# Side-chain choices in a minibinder for acyl-homoserine-lactone synthase

The target is acyl-homoserine-lactone synthase from Betaproteobacteria.

Target sequence: MHCVAGRREELPPHLMEAVGRYRHKVFVSHLGWSLRSSGEVEADEFDGPDAVYVSSQDKHGHVNGVARLLPTTVPYLLEKVFPSLWGGLELPRSAEVWELSRFAAVDFDTCASLANQASASHAASLFQQVVRIAAEHGARTLITVSPVGMERLLRVNGFRAIRAGVPAQQGGCSVVALSIPLSEYMEVWQ

Starting binder: SDEELKEFLEKHDKFIDSFMNGDDATDEEFLEQQAELKKKIKELSDNKKVQEAALKMKLYLGLIF

The two are predicted to dock like this:
Amino acid sequence: MHCVAGRREELPPHLMEAVGRYRHKVFVSHLGWSLRSSGEVEADEFDGPDAVYVSSQDKHGHVNGVARLLPTTVPYLLEKVFPSLWGGLELPRSAEVWELSRFAAVDFDTCASLANQASASHAASLFQQVVRIAAEHGARTLITVSPVGMERLLRVNGFRAIRAGVPAQQGGCSVVALSIPLSEYMEVWQ
Amino acid sequence: SDEELKEFLEKHDKFIDSFMNGDDATDEEFLEQQAELKKKIKELSDNKKVQEAALKMKLYLGLIF
């Protein structure tokens, strides 16, 4: 898998625009989320200078996967939008705890309908790259907000995901905060 | 057949709903359901409704807000 990662200032402006257009296509156009967007680009208040973006490209350079990583030392999505999902005493605020948000690994090229099915592991491959990149930035734990089924999906794909609170209904699905310790993978990379 | 397609679409929709809202399936049952759906998508791959279902499955599986 070919991935490009970095903060906005480290990435070509055209790639940042492509990431925003891909997010719009997935989260606004196909999933119907009521998100802020401008000119078919999706961006929110958490797209600040400390966010680390991961994107994957196909052989033609088209973005076919995205992820956003935020250190919990700055404002993050779970903290500001979904704080009630956190079951712990205090929300994380640590250089070693990072939030993963805006993750998607859908390839929209039409000639690849069967390849899209055959490449169902594209999400797992992107997530492995996200884990590696987060660890390179000092993360020891990832936290997420996701549908409850993500816990099982991560587990069956070899990642240990722990519920970090009680699930709640949000916009027609049951969502949960997950905590994903990275220690198993950090030993491999050391 | 039309009946085979209808059964697939119903199972697909139930699988997506269970992923988004939870179920009492075991990990093994989840993997079996996923594998069955992937197999049917490959077998029925020329059908436009099946192609749409395959895209929807990719959109929801692996979704993180």
């Amino acid at each position: 898998m070919h991935c490009v990662a970095g903060r906005r200032e480290e990435l070509p402006p055209h790639l940042m625009e492509a990431v925003g257009r891909y997010r719009h296509k997935v989260f606004v156009s196909h999933l119907g989320w009521s998100l802020r967007s401008s000119g078919e680009v999706e961006a929110d208040e958490f797209d600040g200078p400390d966010a680390v973006y991961v994107s994957s490209q196909d052989k033609h350079g088209h973005v076919n996967g995205v992820a956003r990583l935020l250190p919990t030392t700055v404002p993050y999505l779970l903290e500001k939008v979904f704080p009630s999902l956190w079951g712990g005493l205090e929300l994380p605020r640590s250089a070693e705890v990072w939030e993963l948000s805006r993750f998607a690994a859908v390839d929209f090229d039409t000639c690849a309908s069967l390849a899209n099915q055959a490449s169902a592991s594209h999400a797992a491959s992107l997530f492995q790259q996200v884990v590696r990149i987060a660890a390179e930035h000092g993360a020891r734990t990832l936290i997420t907000v996701s549908p409850v089924g993500m816990e099982r999906l991560l587990r069956v794909n070899g990642f240990r995901a722990i519920r970090a609170g009680v699930p709640a209904q949000q916009g027609g699905c049951s969502v949960v905060a997950l905590s994903i310790p990275l220690s198993e993978y950090m030993e491999v990379w050391q | 057949s039309d009946e085979e397609l209808k059964e697939f679409l119903e199972k697909h929709d139930k699988f997506i709903d269970s992923f988004m809202n939870g179920d009492d399936a075991t990990d093994e049952e989840f993997l079996e359901q996923q594998a069955e759906l992937k197999k049917k998508i490959k077998e029925l791959s020329d059908n436009k409704k099946v192609q749409e279902a395959a895209l929807k499955m990719k959109l929801y599986l692996g979704l993180i807000f």

All structures and binding effects described here are computed, and none is measured.

## Design 1

Does changing binder phenylalanine 30 to tyrosine tighten predicted binding? No, it stays about the same. This helix 2 ring keeps touching target Arg152 and trades Leu153 for Val156, apparently an even exchange. The starting design stays.

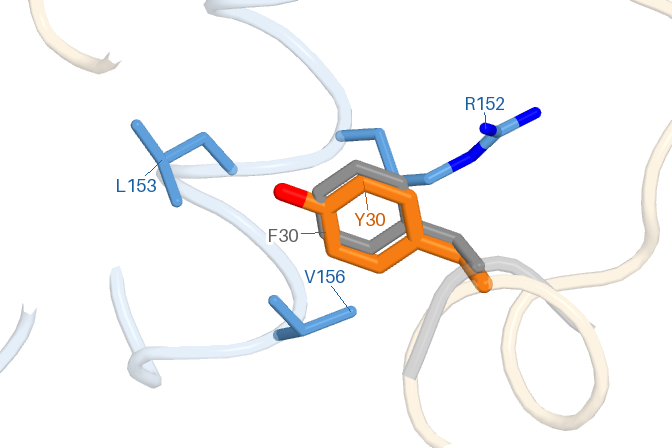
Phenylalanine 30 (gray) to tyrosine (orange), with target Arg152, Leu153 and Val156 in blue. Only one of the repeated predictions is pictured each time, with dashes for its possible hydrogen bonds; a bond that most other predictions lack is treated as absent in the text.

## Design 2

Up, down or flat: where does binder phenylalanine 19 to glycine send predicted binding? Down. The helix 1 ring rests against target Gly149, Met150 and Leu153, whereas glycine hardly reaches the target. The binder shifts, and its Asp27 loses a salt bridge to target Arg152, suggesting that Phe19 anchors this region.

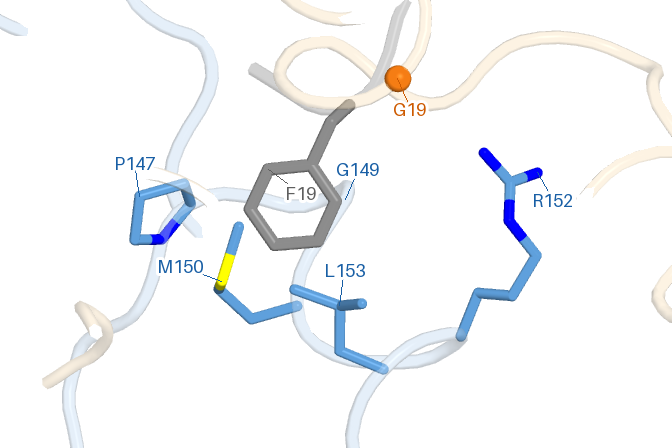
Phenylalanine 19 to glycine, near target Gly149, Met150 and Leu153.

## Design 3

Would a binder changing aspartate 27 to glutamate beat the best design so far? Probably not; it is predicted to fall far short. Asp27, in helix 2, forms salt bridges with target Arg152 and Arg155. Glutamate keeps only the Arg155 bridge, so its extra length probably misplaces the charge.

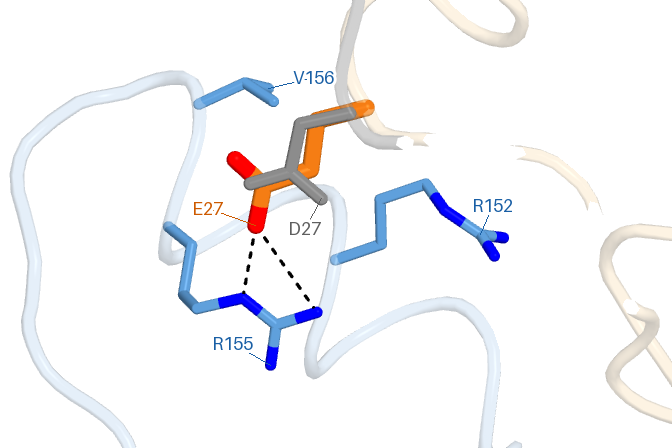
Aspartate 27 to glutamate, near target Arg152, Arg155 and Val156.

## Design 4

Which way do you think binder phenylalanine 19 to glutamine plus methionine 20 to histidine push predicted affinity? Down. These helix 1 positions keep their backbone hydrogen bonds, but Gln19 loses the ring's packing and His20 loses target Pro147. Binder Asp27 also stops pairing with target Arg152. Reduced nonpolar contact is a plausible cause, though the replacements' effects cannot be separated.

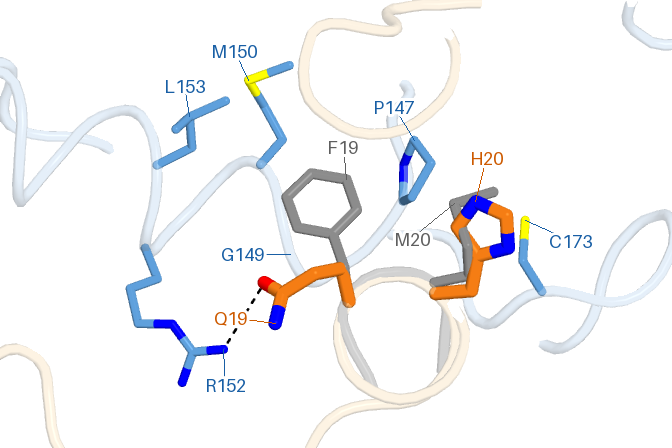
Phenylalanine 19 to glutamine and methionine 20 to histidine, near target Pro147, Met150 and Cys173.

## Design 5

Does phenylalanine 30 to tryptophan make a weaker binder? No, a stronger one is predicted. The larger ring stays against target Arg152 but leaves Leu153. Meanwhile, binder Phe19 reaches target Pro147, and binder Asn21 hydrogen-bonds to the backbone of target Gly172, so the benefit may be indirect. Trp30 is carried forward.

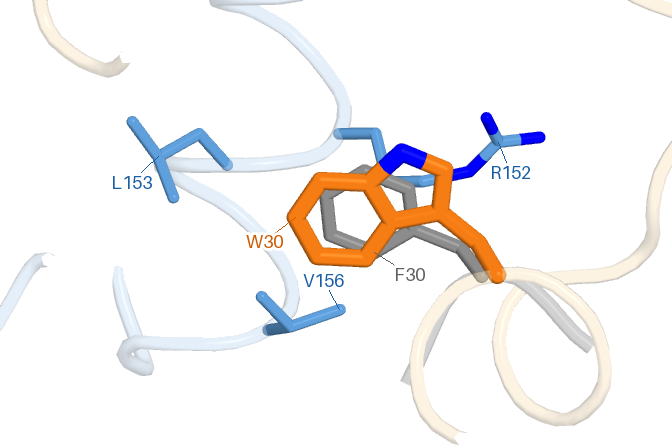
Phenylalanine 30 to tryptophan, near target Arg152, Leu153 and Val156.

## Design 6

With alanine 25 to leucine and leucine 59 to tyrosine, is the binder predicted to hold more tightly than the best design so far? No, about as tightly. Loop position 25 bonds to target Arg152 through its backbone either way. In helix 3, Tyr59 adds target Val26 and Phe108, but binder Leu55 loses Phe108, perhaps cancelling the gain. Neither replacement is kept.

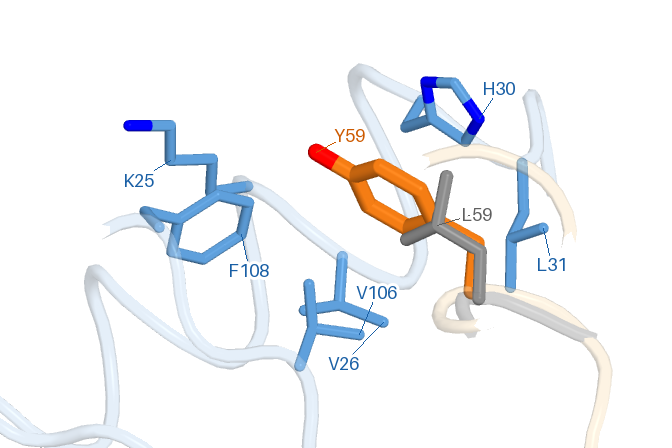
Leucine 59 to tyrosine, near target Val26, His30, Val106 and Phe108.

## Design 7

Is predicted binding up, down or flat with binder isoleucine 64 to tyrosine? Down. In the terminal loop, Ile64 nestles among target Leu100, Phe103, Thr144 and Met150. Tyrosine lies against Phe27, Trp33 and Phe103 instead, and the binder's tail loses backbone hydrogen bonds to target Arg102. The rigid ring probably fits the original pocket poorly.

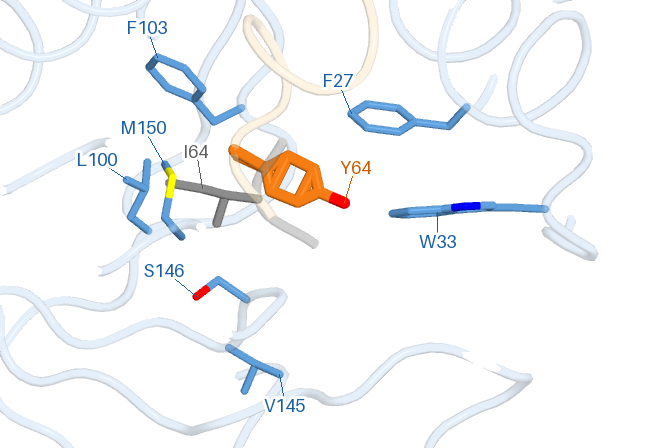
Isoleucine 64 to tyrosine, near target Phe27, Trp33, Leu100 and Phe103.

## Design 8

If built, would a binder changing glutamine 34 to leucine beat the best design so far? Probably not; they are predicted to be about even. Either helix 2 side chain only grazes target Ala118, which may leave little to gain. Gln34 stays.

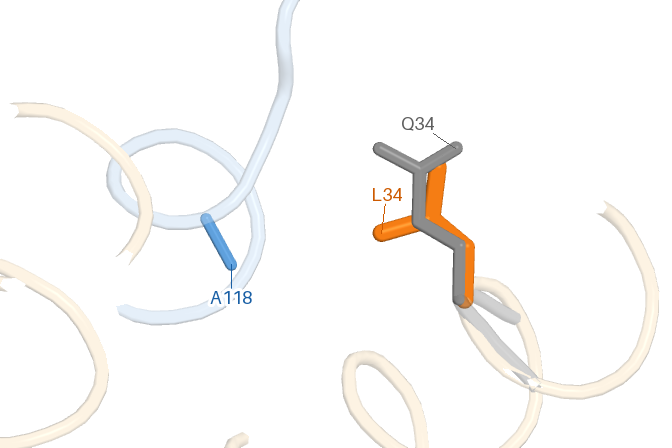
Glutamine 34 to leucine, near target Ala118.

## Design 9

Would you expect binder lysine 58 to glutamine to push computed affinity up or down? Up. This helix 3 position still lies against target Val106 and Gln117, and the neutral amide adds a hydrogen bond to the backbone of Asp107. That may outweigh a backbone bond lost between binder Ile64 and target Arg102. Gln58 is kept alongside Trp30.

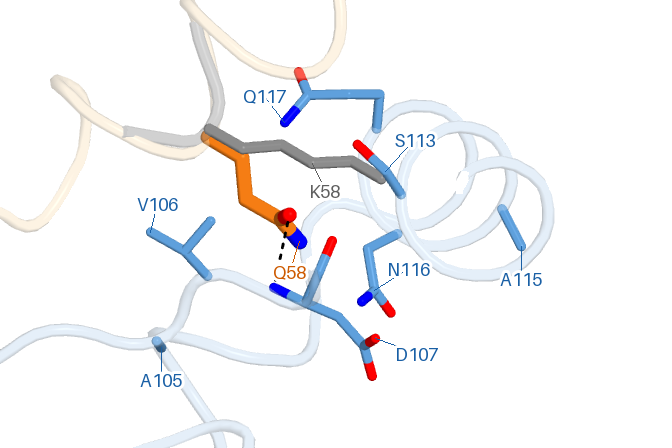
Lysine 58 to glutamine, near target Val106, Asp107 and Gln117.

## Design 10

Does aspartate 27 to leucine weaken the binder? Yes, predicted binding is far weaker. Leucine has no charge to pair with target Arg152 and Arg155, a likely reason. The variant cannot be placed reliably on the target, so its contacts are unknown.

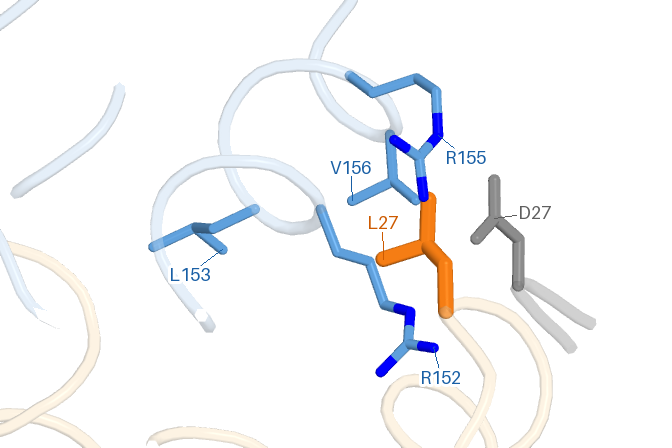
Aspartate 27 to leucine, overlaid on the earlier design's pose beside target Arg152 and Arg155.

## Design 11

Do binder glutamate 4 to lysine and lysine 38 to isoleucine give tighter predicted binding than the best design so far? Yes, tighter. In helix 2, Lys38 only brushes target Ala118 and Ser119, while isoleucine settles against them and Ala115. Binder Gln34 gains hydrogen bonds to this stretch's backbone, and binder Lys42 reaches target Ala115. Position 4, in helix 1, makes no lasting contact either way, so Ile38 is the likelier contributor, though untested alone. Both replacements are kept.

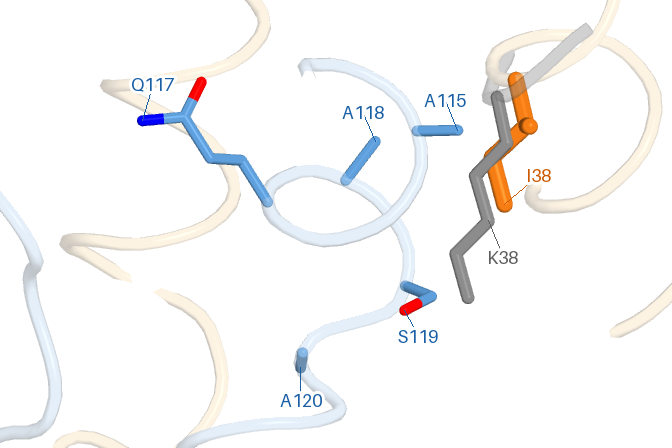
Lysine 38 to isoleucine, near target Ala115, Ala118 and Ser119.

## Design 12

Up, down or flat: where do binder aspartate 23 to tryptophan and isoleucine 38 to tyrosine send predicted binding? Down. Loop position 23 gives up its salt bridge to target Arg152. Bulkier Tyr38 loses target Ala115, and binder Gln34's hydrogen bonds disappear. Either replacement could be responsible.

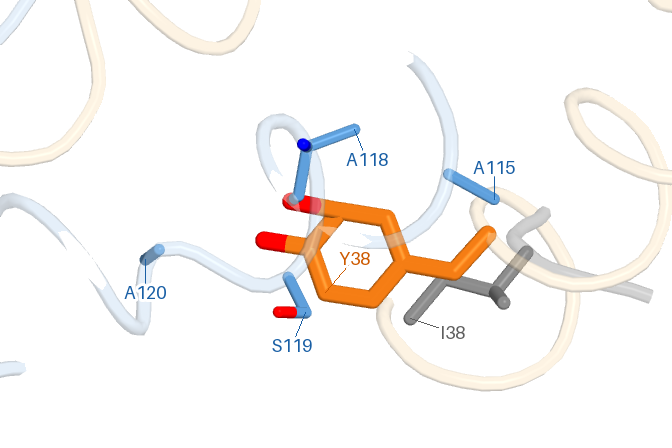
Isoleucine 38 to tyrosine, near target Ala115, Ala118 and Ser119.

## Design 13

Would a binder changing isoleucine 64 to valine and phenylalanine 65 to glutamate beat the best design so far? Probably not; it is predicted to fall short. The tail's backbone bonds survive, but Val64 loses target Met150, and Glu65 loses target Phe82, Pro147 and Val175. A charge probably suits this nonpolar pocket poorly, though the shorter valine may contribute too.

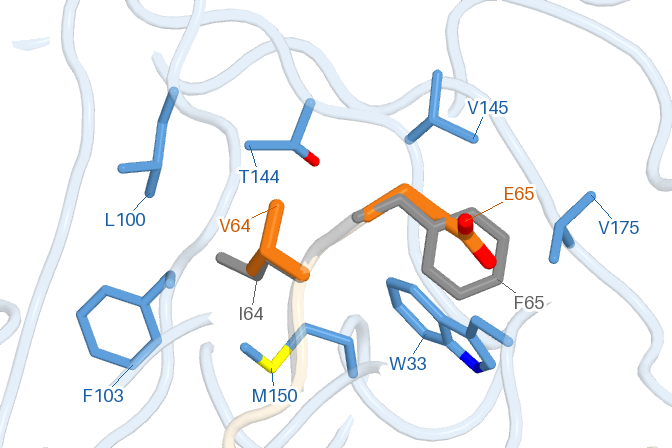
Isoleucine 64 to valine and phenylalanine 65 to glutamate, near target Trp33, Met150 and Val175.

## Design 14

Do methionine 57 to glutamine and glycine 62 to lysine weaken the binder? Yes, predicted binding is far weaker. Position 57, in helix 3, loses its hold on target Ala118. Loop residue Gly62 lies close to target Phe103, Ala123, Met150 and Leu153; lysine presses on Ala123 and may crowd this nonpolar space. Binder Gln34 and Ile38 also lose contacts. Neither replacement can be blamed alone.

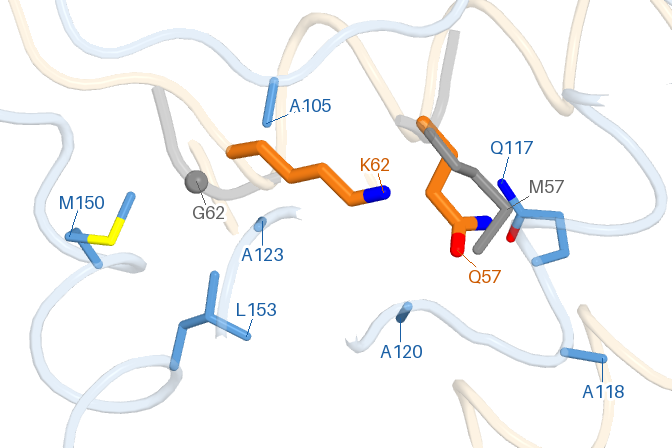
Methionine 57 to glutamine and glycine 62 to lysine, near target Ala118, Ala123 and Met150.

## Design 15

Does binder isoleucine 64 to methionine tighten predicted binding? No, it is about as tight. Flexible methionine keeps isoleucine's partners and adds target Phe127, Ser146 and Leu154, while binder Phe65 loses target Phe82. The pocket seems to accept the longer chain without rewarding it. Ile64 stays.

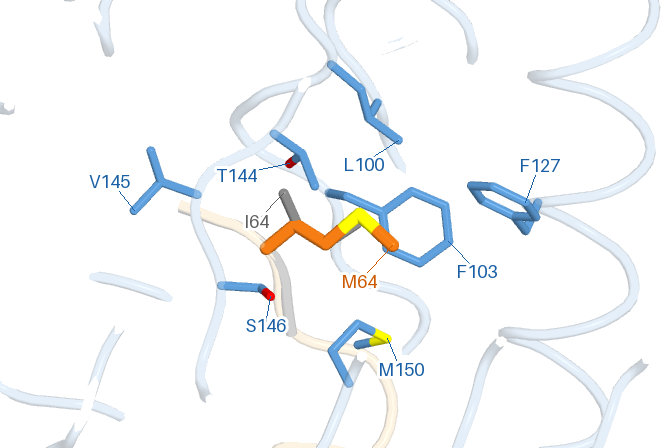
Isoleucine 64 to methionine, near target Leu100, Phe103, Phe127 and Met150.

## Design 16

In your view, do binder aspartate 27 to tryptophan and tryptophan 30 to arginine push predicted affinity up or down? Down. Trp27 touches target Arg152 and Arg155 without salt bridges, and Arg30 brings a like charge beside Arg152. Binder Asp23 also loses its bridge, and Phe19 some packing. Poorer charge matching probably contributes, but the contacts do not explain why the drop is smaller than for the lone Asp27 replacements.

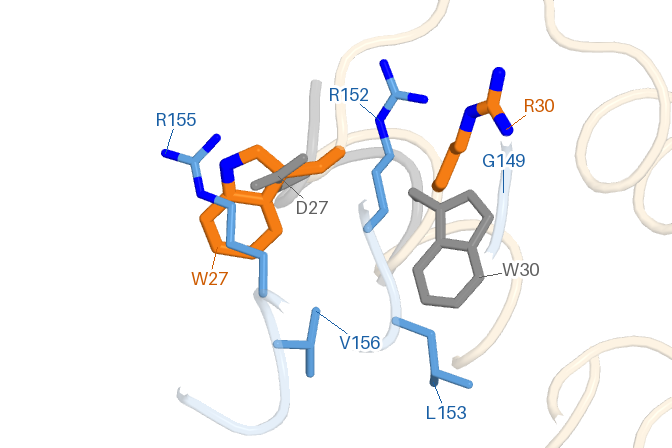
Aspartate 27 to tryptophan and tryptophan 30 to arginine, near target Arg152, Arg155 and Val156.

## What the predictions favor

Design 11 is the best overall, with far better predicted binding than the start and a confidently modelled interface. It carries glutamate 4 to lysine, phenylalanine 30 to tryptophan, lysine 38 to isoleucine and lysine 58 to glutamine.

Final binder: SDEKLKEFLEKHDKFIDSFMNGDDATDEEWLEQQAELIKKIKELSDNKKVQEAALKMQLYLGLIF

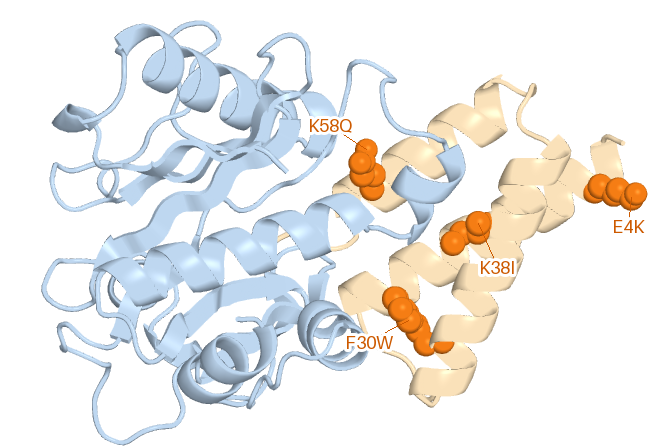
The final complex, with the target pale blue, the binder pale orange and the side chains that differ from the start as orange spheres.

Around target Arg152 and Arg155, the predictions favor a short acidic side chain, aspartate, at binder position 27, supported by tryptophan at 30 and probably aspartate at 23. They favor phenylalanine at 19 against target Met150 and Leu153, glutamine at 58 beside the backbone of target Asp107, and probably isoleucine at 38 against target Ala115 and Ala118. The binder's tail does best with nonpolar residues: isoleucine or methionine at 64, followed by phenylalanine.

In the binder, the predictions argue against lengthening or neutralizing Asp27, removing the ring at 19, or placing tyrosine at 64. Paired replacements suggest, less firmly, keeping Met20, Met57 and Gly62, and avoiding positive charge at 30 or negative charge at 65.